# Reshaping a minibinder for a Pseudomonas DUF4259 protein

The target is a DUF4259 domain-containing protein from Pseudomonas.

Target sequence: MLKDELSMGTWSIHAFGNDEAADFAIELSESSDLDLIQSALEDVIAADEYLEAPEADRGIAAAAVLALLNGQEIPGTLDEALSTWVKSQTTKPGSALLTKAQVVIERVLSENSELAELWIESEEYESWQDGLRLIKASLGR

Starting minibinder sequence: SKKEKLIEYFLRREKFYERFKRNVENSPLSEEEKEYILKKVKEDLNYIAEKLEKDEIDIDEGFKVLRKIYKLRFYAHQKIKKLEKALQ

The two are predicted to dock like this:
Amino acid sequence: MLKDELSMGTWSIHAFGNDEAADFAIELSESSDLDLIQSALEDVIAADEYLEAPEADRGIAAAAVLALLNGQEIPGTLDEALSTWVKSQTTKPGSALLTKAQVVIERVLSENSELAELWIESEEYESWQDGLRLIKASLGR
Amino acid sequence: SKKEKLIEYFLRREKFYERFKRNVENSPLSEEEKEYILKKVKEDLNYIAEKLEKDEIDIDEGFKVLRKIYKLRFYAHQKIKKLEKALQ
Repeated sequence: MLKDELSMGTWSIHAFGNDEAADFAIELSESSDLDLIQSALEDVIAADEYLEAPEADRGIAAAAVLALLNGQEIPGTLDEALSTWVKSQTTKPGSALLTKAQVVIERVLSENSELAELWIESEEYESWQDGLRLIKASLGR
Repeated sequence: SKKEKLIEYFLRREKFYERFKRNVENSPLSEEEKEYILKKVKEDLNYIAEKLEKDEIDIDEGFKVLRKIYKLRFYAHQKIKKLEKALQ
């Protein structure tokens, strides 16, 4: 019942627990277009003075996918389609892409980040930050 | 470009609306809160759609409206999650 939260678009601290990230996962798993990962990371990096929350959500999702492709686990429930898609991939991400994802996570956590400004008002702010830090650590392994 | 980004983000918001509506309708929010939230989100989406169709969109205003939509959805889900935990 409540276990179907991802299929119902629940909004949580986890990487795929929001609509933007869920949509990213669907686009990626259906198209198998790996340029989507790079594009999502670049959109965050290209943000000049202010990072919009949708770009941050997609950047986090892209970073989380890279951690999974790097053989790591991430916090939270993984949609079955994305899980199946990740398992079907035979190529590990290169170190440059993993480093870029780490930079993206830091940008999301820093100042002038709409997503961080929203979460800081929530009781789950520290848990949200810790989840992202775990993803960042996974990208470095 | 900024205009292309605005259009992209708007289209994603439209795509999410039916799922968001289901989540709100099935939630423990009061009927008054459900009506208010869904009406505000739909009104803001319609505003952007109308301005885009007429080629009258102010880019900065468009992003401000998209941020309002994101905030409404974010806070709605936070309240739903809090209420659901309280009912366990």

All structures here, and all verdicts on whether a change helps, harms or preserves binding, are computed rather than measured.

## Helix 3 near the target's Trp119

What happens when binder Gln78, on helix 3, is changed to Leu?

Result: Predicted binding is improved, and this becomes the working design. Gln78 only grazes the target's Trp11, Trp119, Ser122 and Glu124, and Leu78 just brushes Ser122. A nonpolar side chain may be more comfortable near two tryptophans, but such faint contacts do not really explain the gain.

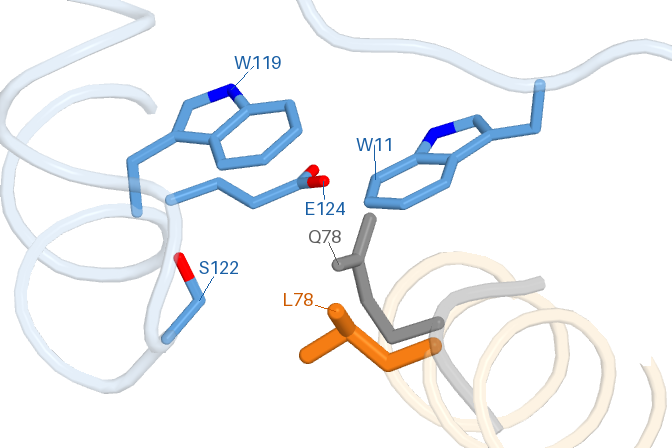
Gln78 to Leu, with the old side chain in gray, the new one in orange and target residues Trp11, Trp119, Ser122 and Glu124 in blue. Only one of the repeated predictions is pictured each time, with dashes for its possible hydrogen bonds; some don't hold up in repeat predictions, and the text doesn't count them.

## Helix 1 and its acidic neighbors

How does the binder respond to Arg12 to Gln?

Result: Predicted affinity falls sharply, so Arg12 stays. The arginine forms salt bridges with the target's Glu20 and Glu55 and rests against its Arg58, despite their like charges. Glutamine offers only a hydrogen bond to target Asp23. Pairing with the two acids seems to be worth much more than relief from the nearby positive charge.

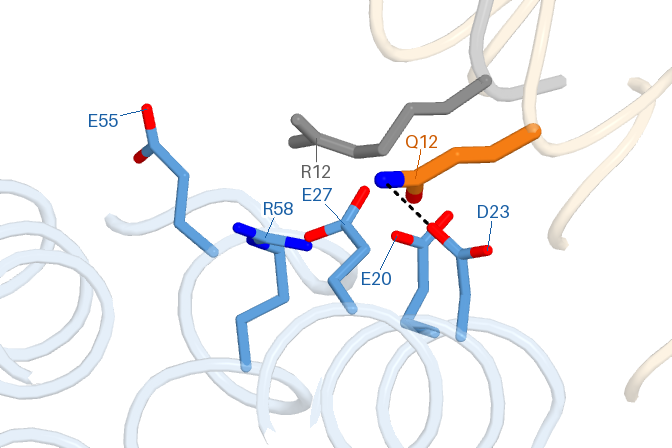
Arg12 to Gln among target residues Glu20, Asp23, Glu27, Glu55 and Arg58.

What comes of combining Phe16 to Arg on binder helix 1 with Tyr75 to Ser on helix 3?

Result: The pair is predicted to diminish binding and is set aside. Phe16 lies against the target's Asp19, Glu20 and Asp23. Arg16 forms salt bridges with the latter two and a hydrogen bond to the Asp19 backbone, but binder Lys15 loses its own bridge to Asp23. Ser75 gives up the tyrosine's hydrogen bond to target Glu121 and finds no lasting partner. Either replacement could be responsible.

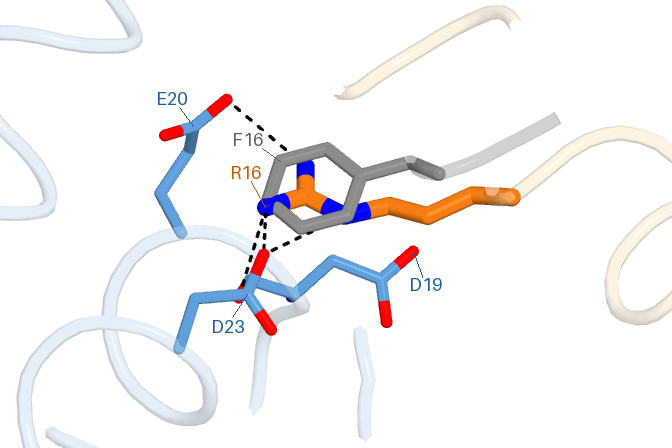
Phe16 to Arg beside the target's Asp19, Glu20 and Asp23.

How does a design with both Arg12 to Lys and Phe16 to Leu fare?

Result: Predicted binding is greatly reduced, and neither replacement is kept. Lys12 holds the salt bridge to target Glu20 but misses Glu55, while remaining near the positive Arg58. Leu16 touches only Asp19 of the three target acids that phenylalanine covers. Preserving charge and hydrophobicity is apparently not enough, though the two effects cannot be separated.

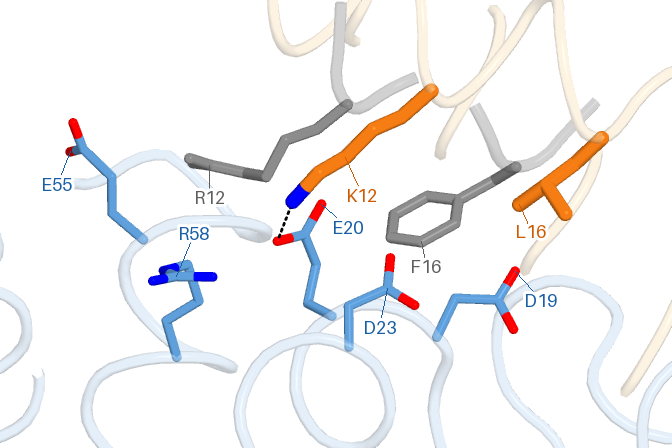
Arg12 to Lys and Phe16 to Leu with target Asp19, Glu20, Asp23, Glu55 and Arg58.

What does changing binder Lys15 to Tyr do?

Result: It is predicted to diminish binding severely, so the lysine remains. Lys15 leans on target Asp23 and forms a salt bridge with it. The tyrosine design cannot be placed reliably on the target, so its contacts are unknown. Lost charge and added bulk are both plausible causes.

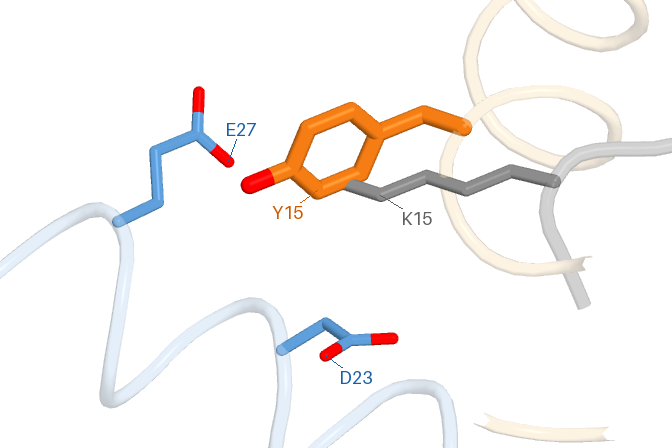
Lys15 to Tyr near the target's Asp23 and Glu27.

And Lys5 to His, near the start of the same binder helix?

Result: Predicted affinity falls, and the working design keeps Lys5. The lysine only skims target Asp43, whereas histidine forms a hydrogen bond with target Glu55. Binder Tyr9 meanwhile loses both its hydrogen bond and its packing with Glu55 and touches target Pro54 instead. The new bond may simply displace a neighbor's more useful interaction.

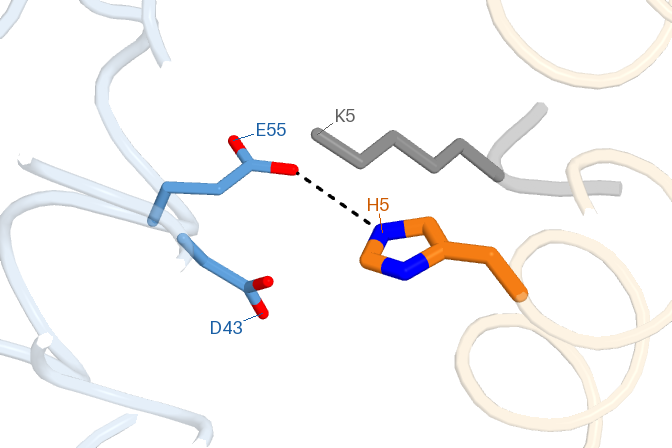
Lys5 to His with target residues Asp43 and Glu55.

## Aromatic positions on helices 1 and 3

What follows from changing binder Tyr9 to Asn together with Tyr75 to Phe?

Result: The combination is predicted to boost binding, and both replacements join Leu78 in the working design. Asn9 preserves the hydrogen bond to target Glu55 with a smaller side chain. Phe75 rests against target Glu121 instead of hydrogen bonding to it, and binder Lys71 gains a salt bridge to that acid. Binder Phe63 and Arg73 also settle against target Glu52 and Trp11, respectively. The overall fit may be closer, but neither replacement can claim the credit alone.

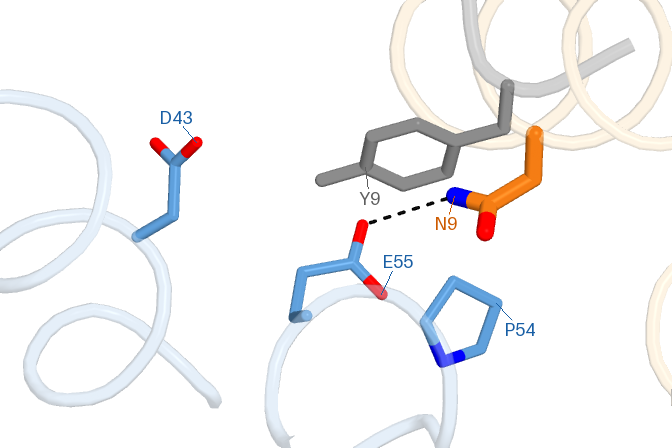
Tyr9 to Asn near the target's Asp43, Pro54 and Glu55.

What if binder Tyr70 is changed to Lys?

Result: Predicted affinity falls steeply, and Tyr70 is retained. Its ring nestles among the target's Trp11, Ala53, Pro54, Leu115 and Leu118, and it makes a hydrogen bond to Asp57. Lysine forms a salt bridge with Asp57 but packs against only Ala53 and Leu118, while binder Arg73 and Phe74 lose touch with Trp11. A charge pair seems a poor substitute for filling this largely hydrophobic pocket.

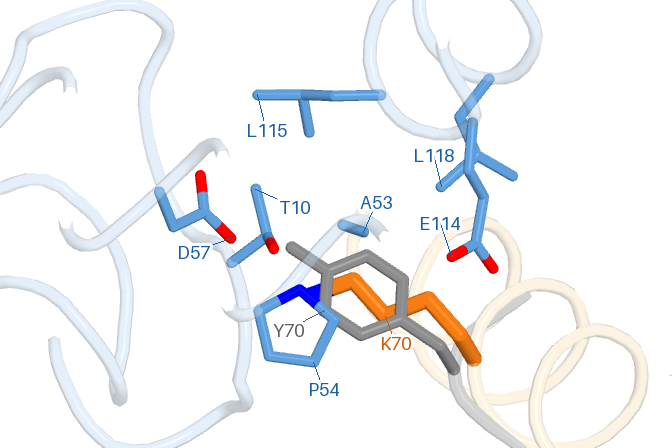
Tyr70 to Lys amid target residues including Ala53, Pro54, Asp57, Leu115 and Leu118.

## Helix 2 and the face of helix 3

How does Glu50 to Asp, on binder helix 2, affect the design?

Result: Predicted binding is essentially unchanged, and the working design keeps Glu50. Neither side chain makes a lasting contact with the target, which probably explains why shortening this acid matters so little.

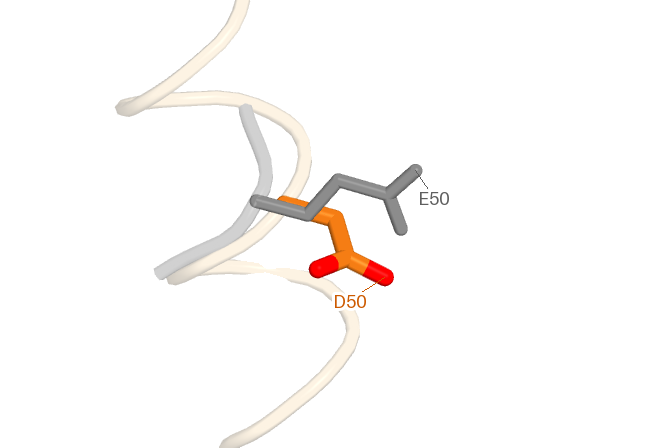
Glu50 to Asp, with no target residue close enough to be drawn.

What do Arg73 to Lys and Phe75 to Arg do together on binder helix 3?

Result: Predicted binding is much reduced, and both are dropped. Arg73 lies against target Trp11 and pairs with Asp19, whereas Lys73 holds neither, perhaps because it lacks arginine's reach and flat guanidinium group. Arg75 trades packing against target Glu121 for a salt bridge. The binder also shifts on the target, and its Tyr70 loses contact with Trp11. Both replacements may contribute.

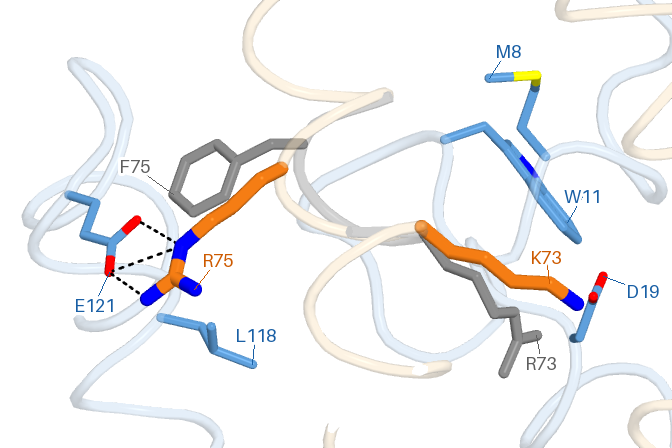
Arg73 to Lys and Phe75 to Arg with target Met8, Trp11, Asp19, Leu118 and Glu121.

What is the effect of changing binder Phe74 to Tyr?

Result: The replacement is predicted to diminish binding greatly, so Phe74 stays. Its ring sits against the target's Trp11, Leu118 and Trp119. No trustworthy bound arrangement emerges for the tyrosine design. One reasonable guess is that this nonpolar cluster has neither room nor a partner for the added hydroxyl.

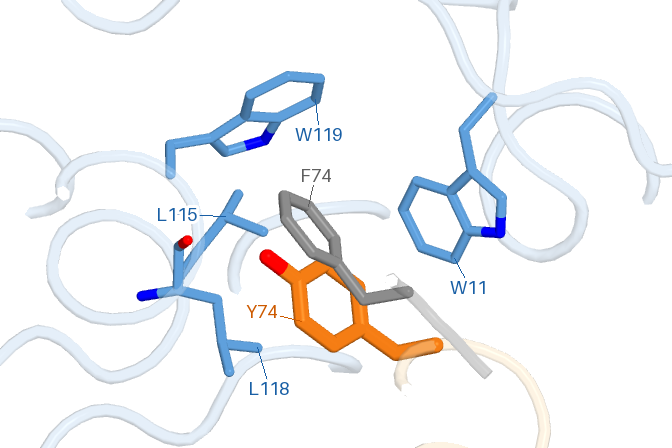
Phe74 to Tyr beside the target's Trp11, Leu115, Leu118 and Trp119.

## The rim around the target's hydrophobic patch

How does the binder fare with Asn9 to Tyr plus Phe75 to Arg?

Result: Predicted affinity falls a long way, and the working design stands. Tyr9 keeps asparagine's hydrogen bond to target Glu55 and adds packing, while Arg75 again swaps ring contact with target Glu121 for a salt bridge. The contacts that binder Phe63, Lys71 and Arg73 gained alongside Asn9 and Phe75 all disappear. Since an earlier working design tolerates Tyr9, suspicion leans toward Arg75.

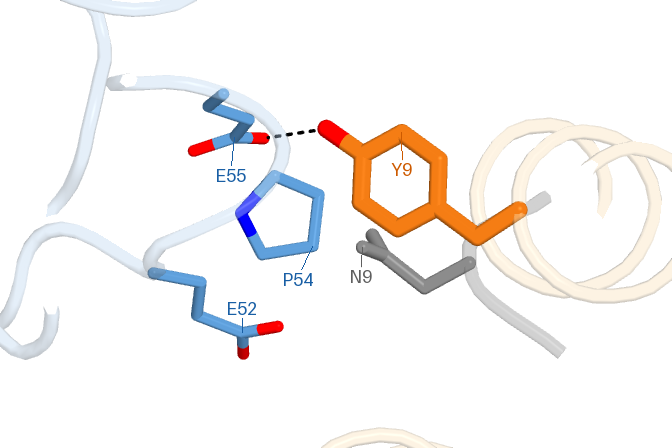
Asn9 to Tyr with target residues Glu52, Pro54 and Glu55.

What about Asn9 to Phe with Asn23 to Asp, both on binder helix 1?

Result: Predicted binding stays about level, and the pair is not adopted. Phe9 exchanges the hydrogen bond to target Glu55 for packing against Glu52, Pro54 and Glu55. Binder position 23 hardly reaches the target, brushing Leu6 before and Gly9 after. The new packing may offset both the missing bond and the loosening of binder Arg73 and Phe74 from target Trp11.

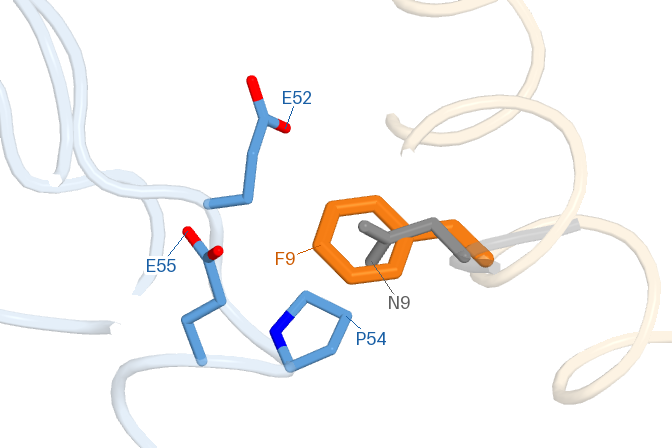
Asn9 to Phe beside the target's Glu52, Pro54 and Glu55.

What happens when binder Lys82, late in helix 3, is changed to Asn?

Result: Predicted binding is sharply reduced, so Lys82 remains. The lysine forms a salt bridge with target Glu123, while the shorter, neutral asparagine finds no stable partner. Binder Lys71, Arg73 and Leu78 also lose contacts with target Glu121, Trp11 and Trp119, respectively. This outlying charge pair may help hold the whole helix in place.

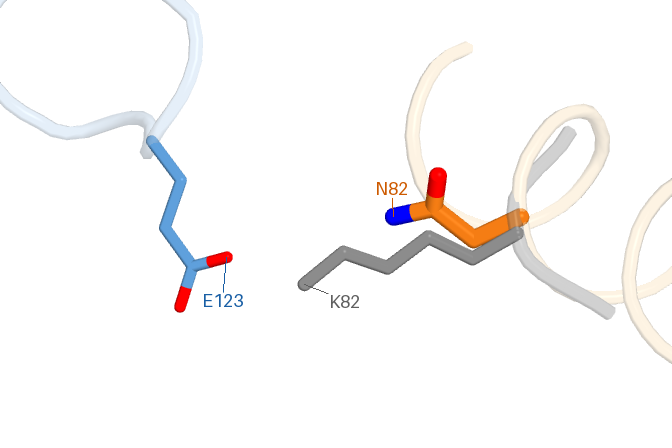
Lys82 to Asn next to target Glu123.

Where does pairing Phe16 to Lys with Phe75 to Arg leave the binder?

Result: Predicted affinity falls heavily, and both phenylalanines stay. Lys16 touches target Asp19 and pairs with Asp23, but the ring's contact with Glu20 is gone, as is binder Lys15's bridge to Asp23. Likewise, Arg75 pairs with target Glu121 instead of packing against it, and binder Lys71 loses that partner. The new charges appear to take over existing salt bridges while sacrificing aromatic contact.

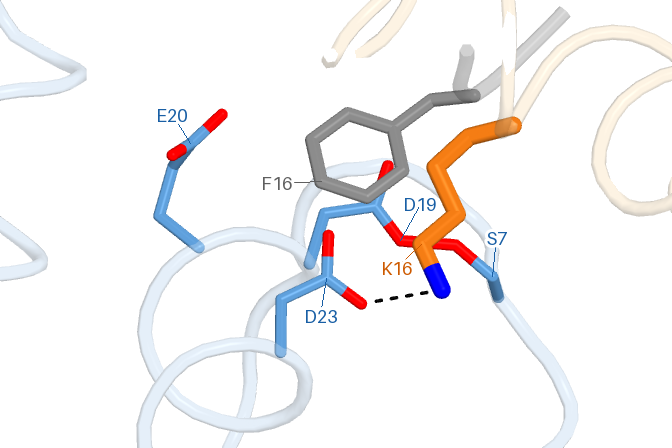
Phe16 to Lys near target residues Ser7, Asp19, Glu20 and Asp23.

What does Arg13 to Ser do on binder helix 1?

Result: Predicted affinity rises, and Ser13 enters the working design. Arg13 rests against target Pro54, whereas serine has no persistent target contact. Elsewhere, binder Arg12 gains packing against target Glu20 and binder Lys81 pairs with target Glu124, although the bridge from binder Lys71 to Glu121 is lost. The benefit is probably indirect, with a smaller side chain letting other residues settle.

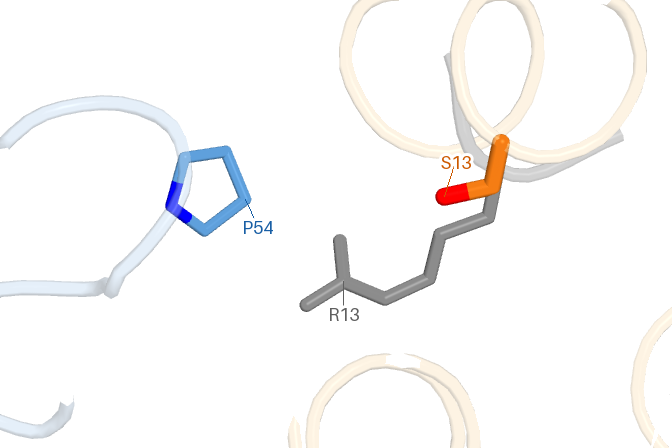
Arg13 to Ser beside target Pro54.

How does changing binder Arg67 to Tyr, on helix 3, turn out?

Result: It is predicted to diminish binding strongly, and Arg67 is kept. The arginine lies against the target's Tyr50 and Glu114 and forms a salt bridge with Glu52. Tyrosine touches target Glu114 and Leu118 but abandons Tyr50 and Glu52. That loss seems to outweigh the return of binder Lys71's bridge to target Glu121.

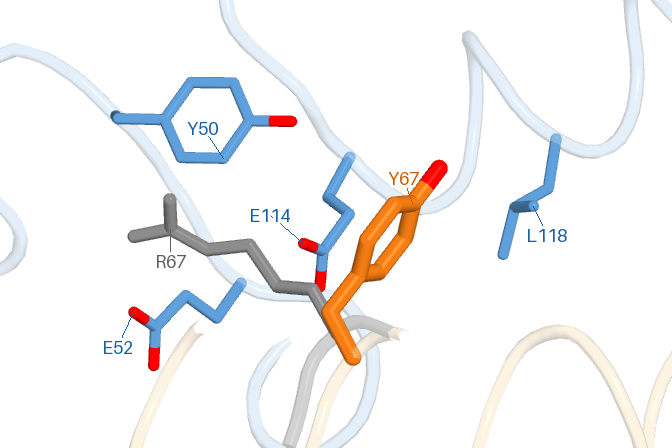
Arg67 to Tyr among the target's Tyr50, Glu52, Glu114 and Leu118.

## The whole interface

The best design carries Tyr9 to Asn, Arg13 to Ser, Tyr75 to Phe and Gln78 to Leu. Its predicted binding is greatly improved over the start, and its interface is modelled with confidence.

Final sequence: SKKEKLIENFLRSEKFYERFKRNVENSPLSEEEKEYILKKVKEDLNYIAEKLEKDEIDIDEGFKVLRKIYKLRFFAHLKIKKLEKALQ

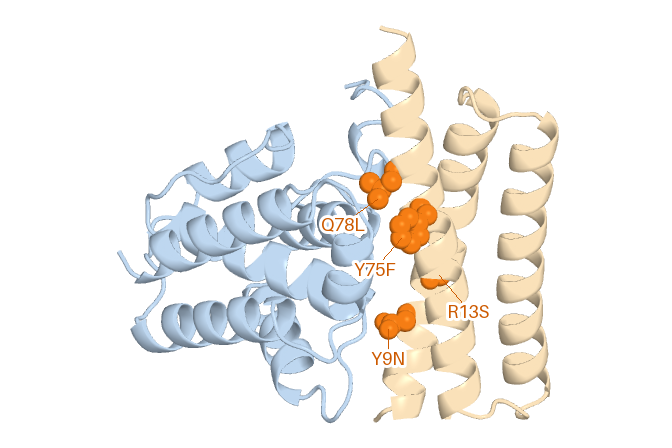
The final complex, with the target in pale blue, the binder in pale orange and side chains that differ from the start as orange spheres.

The predictions favor an aromatic center on binder helix 3. Tyr70 and Phe74 cover the target's hydrophobic patch around Trp11 and Leu118, with Tyr70 also bonding to Asp57. Nonpolar Phe75 and Leu78 extend that cover.

Around this center, they favor positive binder residues that reach particular target acids: Arg12 to Glu20, Lys15 to Asp23, Arg67 to Glu52, Lys82 to Glu123 and probably Lys5 to Asp43. Binder Arg73 and Phe16 also look worth keeping, though neither is replaced alone. Small, neutral serine is preferred to arginine at binder position 13, and position 9 appears to accept either asparagine's hydrogen bond or phenylalanine's packing.

The predictions disfavor trading the ring at binder position 70 for lysine, adding a hydroxyl at 74 or removing those paired charges. Acidic as this target is, extra positive charge is no sure help: every design with a basic residue at binder position 16 or 75, always alongside another replacement, has reduced predicted binding.